A minibinder against a bacterial DUF2703 protein

The starting design is a 73-residue minibinder that lays a strand, a helix and a trailing loop against a bacterial DUF2703 domain-containing protein. Every structure and every effect on binding described here is computed, not measured.

Target sequence: MTLLVIRHASPSAPRPQLPAQLSGHRVLCSDCASLSEVRQCLCQPQARSADWVLLDVGTADEAQWQAEGGALQAALERLPAQYIELQARSEPGLDARLRLQHGPAAVVVDQRSQQAGYPLSLAIVGRRLAQEG

Starting design: SLFRAMEENSRFVRKLLKRRFPKYDVAIRAEIKGGVRLNVELTPTKADIAAGLDLPPMGIRVVFRPGFVFPDQ

Co-folded model of the target and the binder:
Amino acid sequence: MTLLVIRHASPSAPRPQLPAQLSGHRVLCSDCASLSEVRQCLCQPQARSADWVLLDVGTADEAQWQAEGGALQAALERLPAQYIELQARSEPGLDARLRLQHGPAAVVVDQRSQQAGYPLSLAIVGRRLAQEG
Amino acid sequence: SLFRAMEENSRFVRKLLKRRFPKYDVAIRAEIKGGVRLNVELTPTKADIAAGLDLPPMGIRVVFRPGFVFPDQ
Repeated sequence: MTLLVIRHASPSAPRPQLPAQLSGHRVLCSDCASLSEVRQCLCQPQARSADWVLLDVGTADEAQWQAEGGALQAALERLPAQYIELQARSEPGLDARLRLQHGPAAVVVDQRSQQAGYPLSLAIVGRRLAQEG
Repeated sequence: SLFRAMEENSRFVRKLLKRRFPKYDVAIRAEIKGGVRLNVELTPTKADIAAGLDLPPMGIRVVFRPGFVFPDQ
């Protein structure tokens, strides 16, 4: 039983502190430098076997969205797990860009600092994992 | 119902954030926009401001999909 965190961030961005376990489930993290890497991660066995995904979408320019958007949409639509979408304050949501049928269970937007978004996202998943387990 | 979900989701988020950030007061404005939406403001408590702590305010928006609910406790 796992939670997979997919973190799309610049290499210089501070890494969040993640627990090793959450409600008895192992927490794994994949660091991605591009939307292409996010898509690839979503298609890997680790993501396909996870019970929950926390997707930290990060920032990408319009060229990446144009090039990768369709493939990313397909990857998300085929994801077996439920997921939380975590956004930085000024980004449009995935729904605005991708027209998802398999949308996130929740969207968390960290509007002023990056300190509360991960704790809240993890707590949402942790409560659901405890409920389901 | 959506109103019960709004109450339960607000209670969960308030309790969590107060426990995780005890030096902050938590204010939540809840609304229903296709699902439960919570607009959350965390501001330093008066005691901590009076003690000279320089804590930045924080803001979070959470949008839960329709039907998402935390069961009680």

The binder's third strand pairs with the target through backbone hydrogen bonds, from binder Gly59, Arg61, Val63 and Arg65 to target Gln111, Val109, Val107 and Ala105. Between them, binder Ile60, Val62 and Phe64 face a nonpolar surface that includes target Leu120 and Ile124. The binder's first helix meets the same surface with Phe12, Val13 and Leu16, while its trailing loop reaches target Arg127 and Arg128. Each variant is built on the best design so far, the incumbent, and its swaps carry forward only if it wins.

Swapping binder phenylalanine 68 to tryptophan makes predicted binding about the same. The larger ring keeps this loop position against target Ala105, Ile124 and Arg128 and also reaches target Trp52, but the added contact brings no evident benefit.

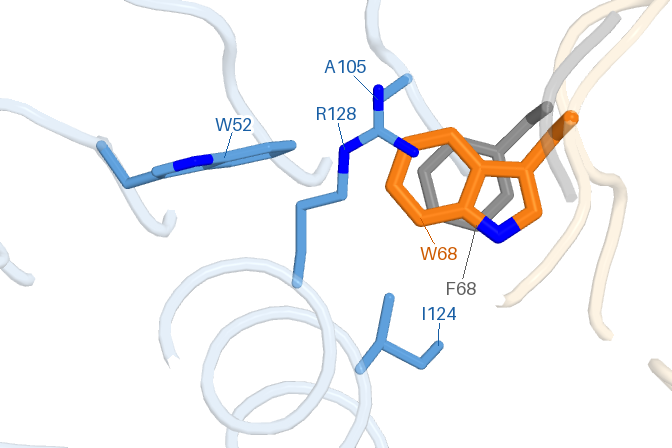
Phenylalanine 68 to tryptophan, with the old side chain gray, the new one orange, and target Trp52, Ala105, Ile124 and Arg128 blue. Dashes in these pictures mark polar contacts in a single prediction; the text goes by what most predictions agree on, which may be fewer bonds.

Methionine 58 to isoleucine and glycine 59 to aspartate are evaluated together, and the prediction is neutral. In the third strand, Ile58 rests on target Gln115, which methionine only grazed. Asp59 keeps the backbone bond and adds a salt bridge to target Arg112. Exposed charge pairs often gain little, because water competes for both partners.

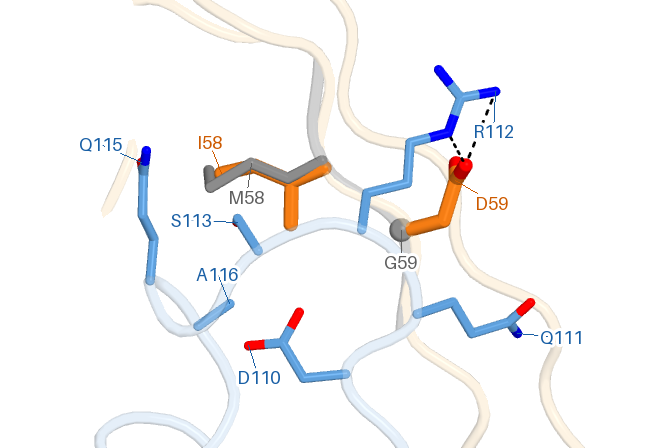
Glycine 59 to aspartate and methionine 58 to isoleucine, near target Gln111, Arg112 and Gln115.

Against the incumbent, the variant with arginine 65 to aspartate and phenylalanine 70 to tyrosine loses on predicted affinity. Asp65 keeps its backbone bond but lacks arginine's hydrogen bond to target Gln82, and Tyr70 leaves target Ile124. Either loop swap could be responsible.

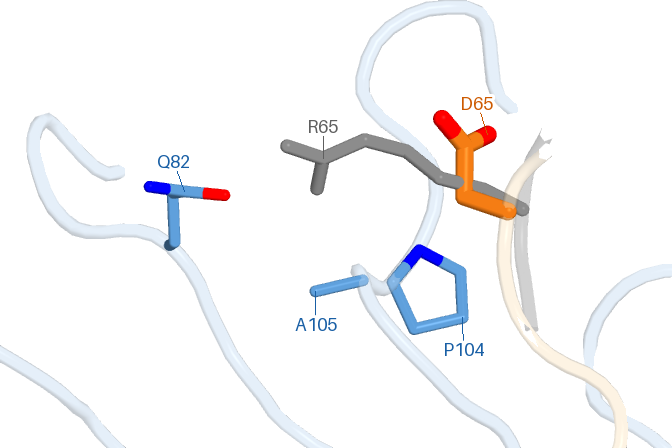
Arginine 65 to aspartate, beside target Gln82, Pro104 and Ala105.

Valine 13 to glutamate makes modelled binding far weaker. Valine sits in the first helix against target Leu120. The variant cannot be placed reliably, so its contacts are unknown, but burying a charge against leucine is a likely cause.

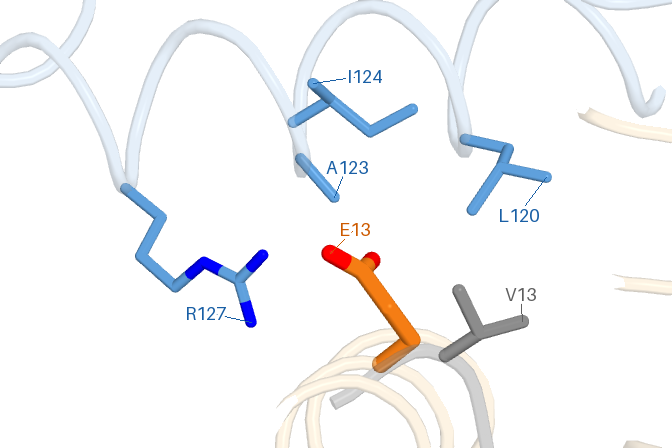
Valine 13 to glutamate, with target Leu120, Ala123, Ile124 and Arg127.

For glutamate 41 to aspartate with phenylalanine 68 to tyrosine, the computed call is neutral. Asp41, in the second strand, gives up a faint touch on target Arg112, and Tyr68 retains only target Ala105. Binder Phe70 and Pro71 also shed packing, perhaps offset by a new hydrogen bond from binder Asn9 to target Arg127.

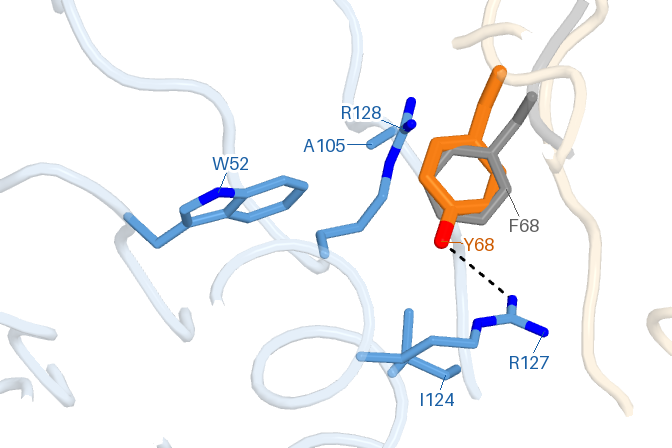
Phenylalanine 68 to tyrosine, among target Trp52, Ala105, Ile124 and Arg128.

The phenylalanine 68 to aspartate variant ties the incumbent on predicted affinity. The ring's packing gives way to a salt bridge with target Arg128. With both nonpolar and charged neighbours, this position seems to accept very different chemistries.

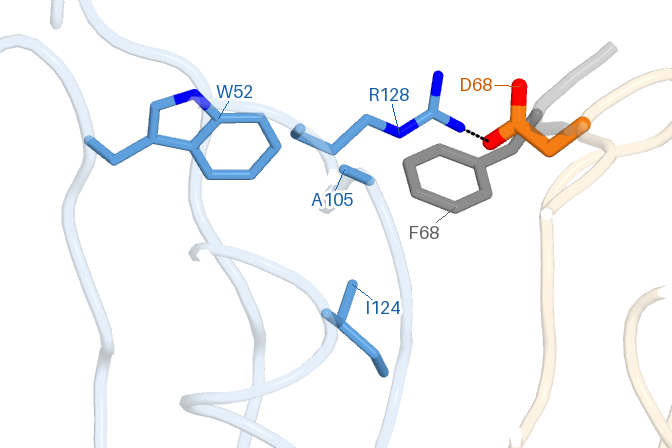
Phenylalanine 68 to aspartate, among target Trp52, Ala105, Ile124 and Arg128.

Leucine 16 to valine with valine 62 to phenylalanine makes predicted binding far weaker. Both positions keep their partners, but binder Val13 leaves target Leu120 and binder Phe64 leaves target Ile124. The bulky ring may wedge the surfaces apart, although the helix swap could contribute.

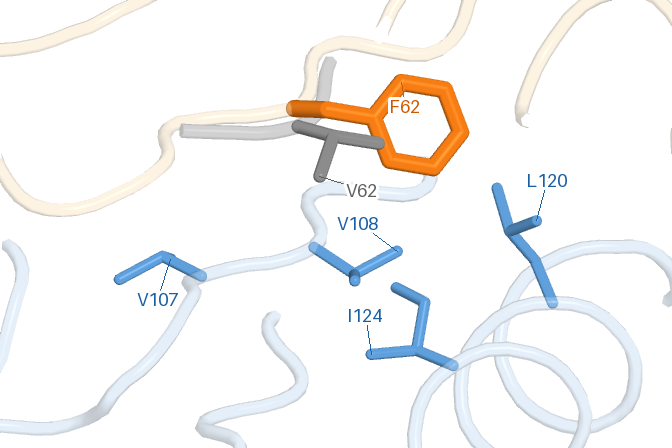
Valine 62 to phenylalanine, near target Val108, Leu120 and Ile124.

Glutamine 73 to asparagine is evaluated alone, and the prediction is neutral. The binder's terminal residue goes from brushing target Arg127 to brushing Gln131, so little appears to be at stake.

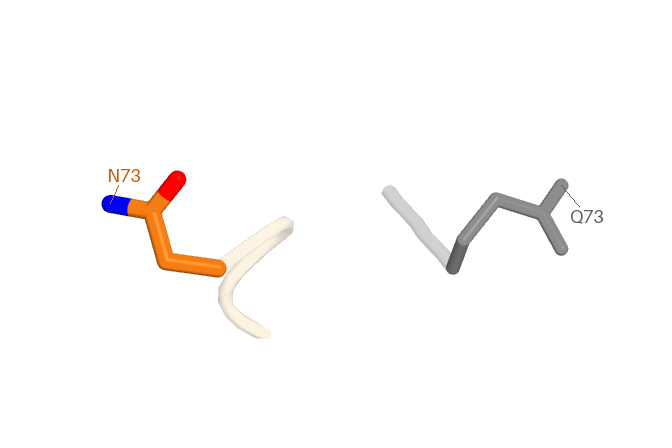
Glutamine 73 to asparagine, with the old binder laid onto the new pose and no target residue close enough to draw.

Arginine 65 to methionine with proline 71 to isoleucine ties the incumbent on modelled affinity. Met65 holds target Ala105 without bonding to Gln82, and Ile71 loosens the loop's hold on target Arg127 and Gln131. The Gln82 bond therefore looks dispensable.

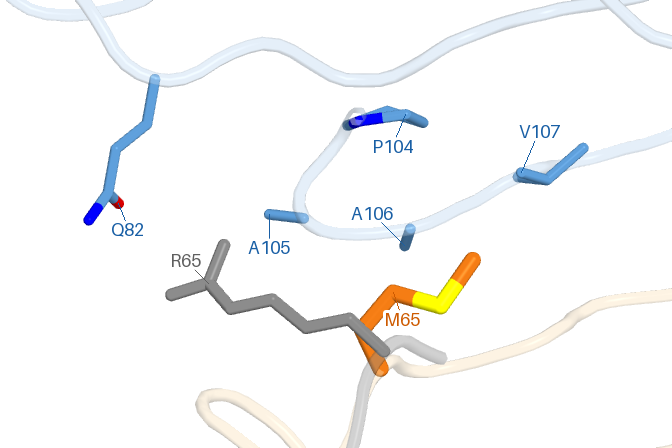
Arginine 65 to methionine, beside target Gln82, Pro104 and Ala105.

Valine 63 to threonine makes predicted binding stronger, and this variant becomes the incumbent. The backbone bond to target Val107 persists, and elsewhere binder Phe21 picks up target Gln115. Threonine keeps the branched shape that suits a strand while adding a hydroxyl, but the local contacts do not explain the gain.

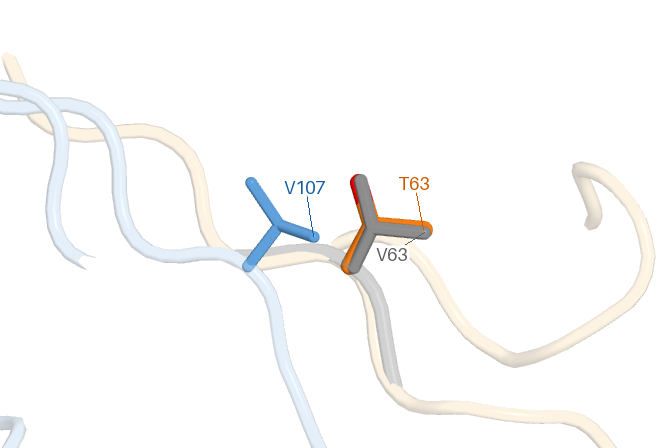
Valine 63 to threonine, opposite target Val107.

For methionine 58 to tyrosine with phenylalanine 64 to tryptophan, the computed verdict is neutral. Position 58 shifts from target Gln115 to Arg112, while Trp64 keeps target Ala106 and Ile124. Surrounding contacts come and go, suggesting that this end of the strand can adjust to a larger ring.

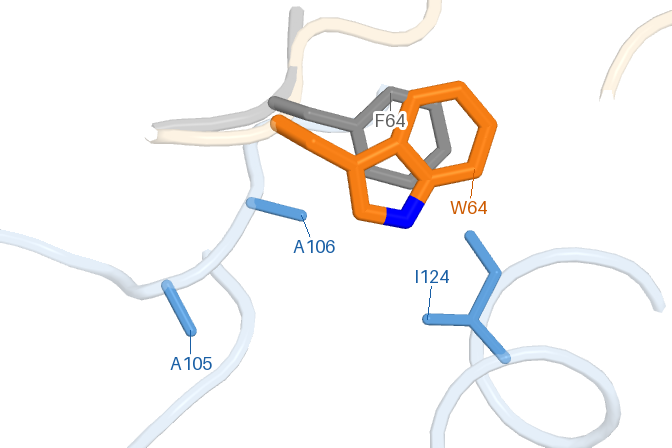
Phenylalanine 64 to tryptophan, with target Ala105, Ala106 and Ile124.

Against the incumbent, arginine 65 to tryptophan loses on predicted affinity. Target Ala105 stays engaged, but hydrogen bonds to target Gln82 and the Gly103 backbone disappear. Since methionine was tolerated without them, the rigid ring's shape may matter too.

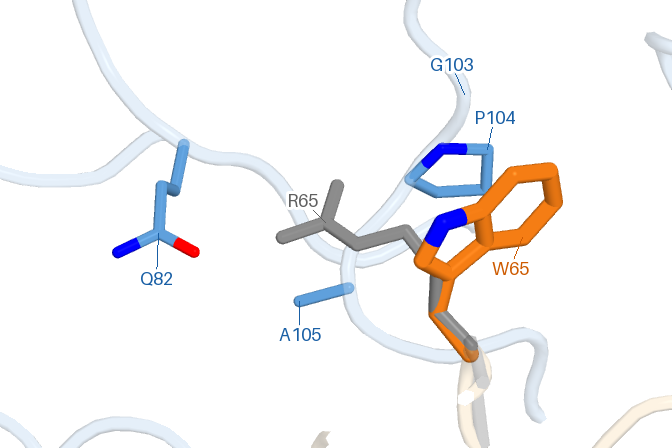
Arginine 65 to tryptophan, beside target Gln82, Gly103 and Ala105.

Aspartate 48 to alanine with isoleucine 60 to valine makes modelled binding stronger, and both swaps join Thr63 in the incumbent. Position 48, in the second helix, has no lasting target contact either way. The smaller Val60 releases target Val108 but keeps Ala116 and Leu120. Among other shifts, binder Phe21 moves onto target Pro119 and binder Glu41 forms a salt bridge with target Arg112. The binder may be settling differently, though neither swap can be credited alone.

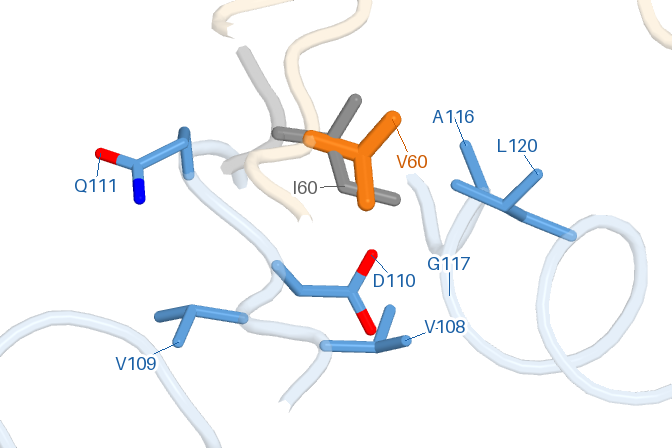
Isoleucine 60 to valine, near target Val108, Ala116 and Leu120.

Phenylalanine 21 to lysine is evaluated, and the prediction is strongly unfavorable. The ring, just past the first helix, lay on target Pro119, whereas lysine merely skims Gln115. Binder Pro56, Pro57 and Met58 lose contacts too, so the ring probably anchors this end of the interface.

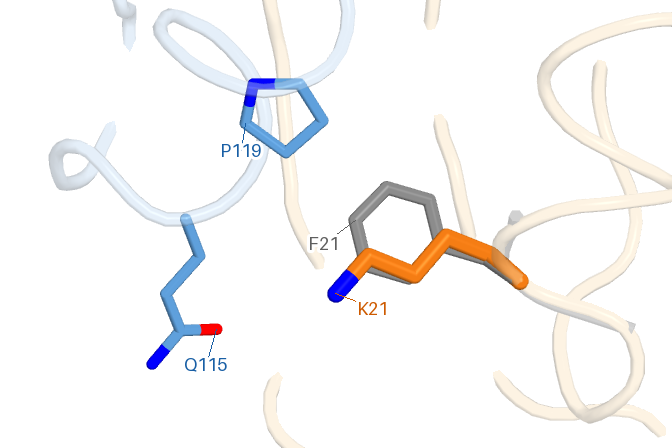
Phenylalanine 21 to lysine, with target Gln115 and Pro119.

The variant with methionine 58 to glutamate and arginine 61 to methionine loses to the incumbent on computed affinity. Glu58 adds hydrogen bonds to target Ser113 and Gln114, and Met61 keeps arginine's contacts with target Val109. However, the binder's Glu41 salt bridge breaks and its Phe21 slides from target Pro119 to Ala116. New bonds may not repay the ones they displace.

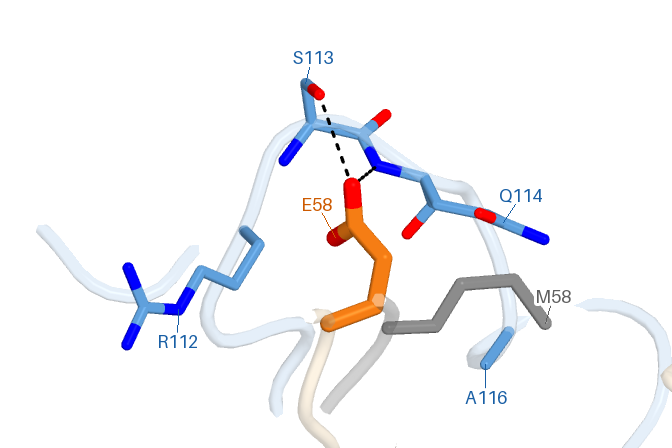
Methionine 58 to glutamate, near target Arg112, Ser113 and Gln114.

Valine 62 to isoleucine with proline 71 to lysine makes predicted binding weaker. Ile62 still meets target Val108 and Leu120, Lys71 adds a backbone hydrogen bond to target Gln131, and binder Met58 leaves target Gln114. Crowding at position 62 would fit the earlier phenylalanine result, but neither variant isolates it.

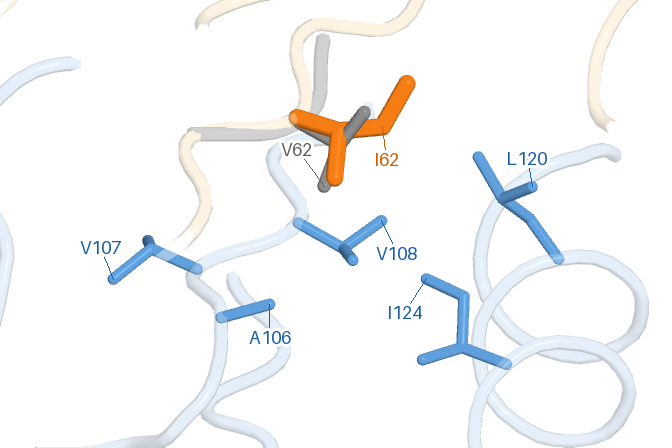
Valine 62 to isoleucine, near target Val108, Leu120 and Ile124.

For arginine 61 to methionine with arginine 65 to asparagine, the modelled call is unfavorable. Met61 preserves its contacts, while the short Asn65 loses the bonds to target Gln82 and Gly103. Both variants containing Met61 have lost, so the blame cannot be fixed on asparagine.

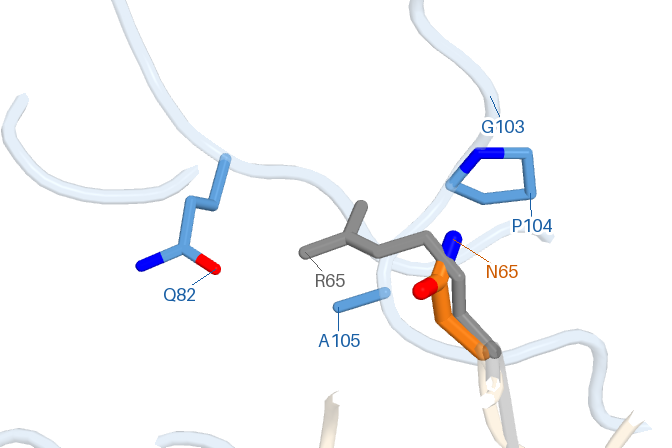
Arginine 65 to asparagine, beside target Gln82, Gly103 and Ala105.

Arginine 65 to lysine with phenylalanine 70 to leucine ties the incumbent on predicted affinity. Lys65 also lacks the bonds to target Gln82 and Gly103, while Leu70 keeps target Ile124 and Arg127 and adds Arg128. Both swaps may be harmless, or a loss and a gain may cancel.

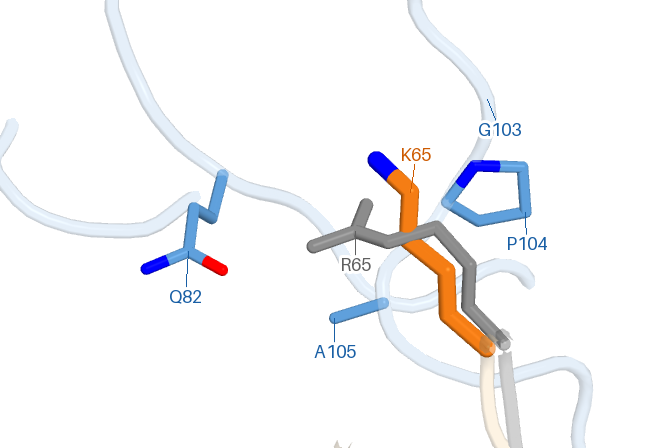
Arginine 65 to lysine, beside target Gln82, Gly103 and Ala105.

Leucine 16 to alanine with phenylalanine 70 to leucine makes predicted binding stronger, and both swaps are kept. Ala16 nearly lets go of target Ala123, but binder Phe12 takes it up and binder Leu17 reaches target Leu120. Leu70 again adds target Arg128, and binder Phe68 meets target Trp52. A smaller residue may let the helix seat better, or leucine may help when Arg65 is retained.

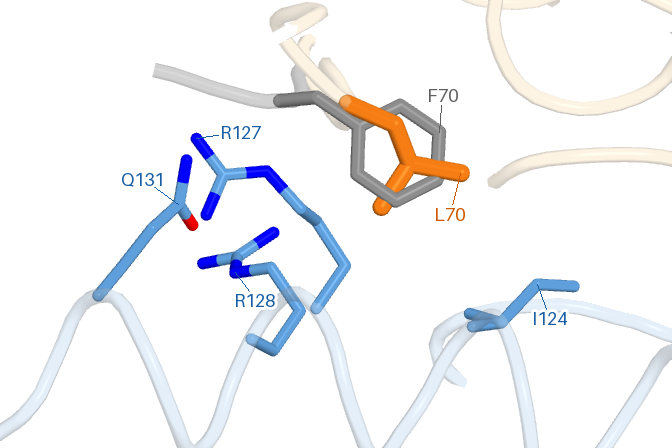
Phenylalanine 70 to leucine, with target Ile124, Arg127, Arg128 and Gln131.

This variant is the best overall, predicted to bind far better than the start and with a confidently modelled interface. It carries leucine 16 to alanine, aspartate 48 to alanine, isoleucine 60 to valine, valine 63 to threonine and phenylalanine 70 to leucine.

Final design: SLFRAMEENSRFVRKALKRRFPKYDVAIRAEIKGGVRLNVELTPTKAAIAAGLDLPPMGVRVTFRPGFVLPDQ

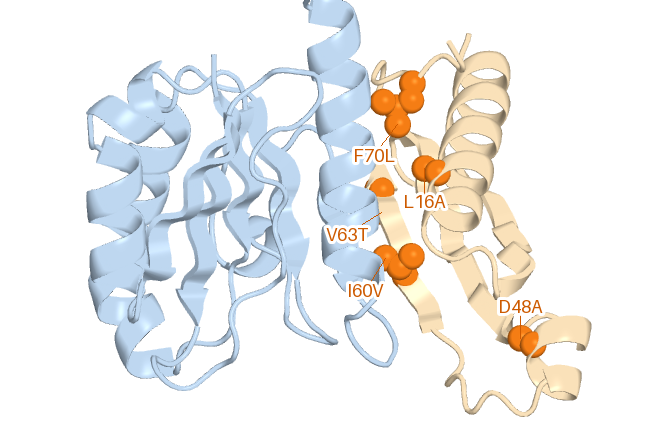
The final complex, with the target pale blue, the binder pale orange and the side chains that differ from the start as orange spheres.

The predictions favor a binder that pairs its backbone with target Ala105 through Gln111 and covers target Leu120 and Ile124 with well-fitted nonpolar side chains. On the binder's strand, that means valine at 60 and 62, threonine at 63 and an aromatic ring at 64. Around its first helix, Phe12, Val13, Leu17 and Phe21 carry the packing. Ala16 is favored together with Leu70, and Val60 together with Ala48. Binder position 65 appears to prefer a long, flexible side chain, with arginine making the fullest contacts, while position 68 is permissive.

The same predictions argue against a charge at binder position 13 or 21 and tryptophan at 65. Less certainly, because the swaps came in pairs, they disfavor extra bulk at 62, methionine at 61 and short polar residues at 65. Extra contacts around the rim seldom improve predicted binding on their own, so the fit of the nonpolar core comes first.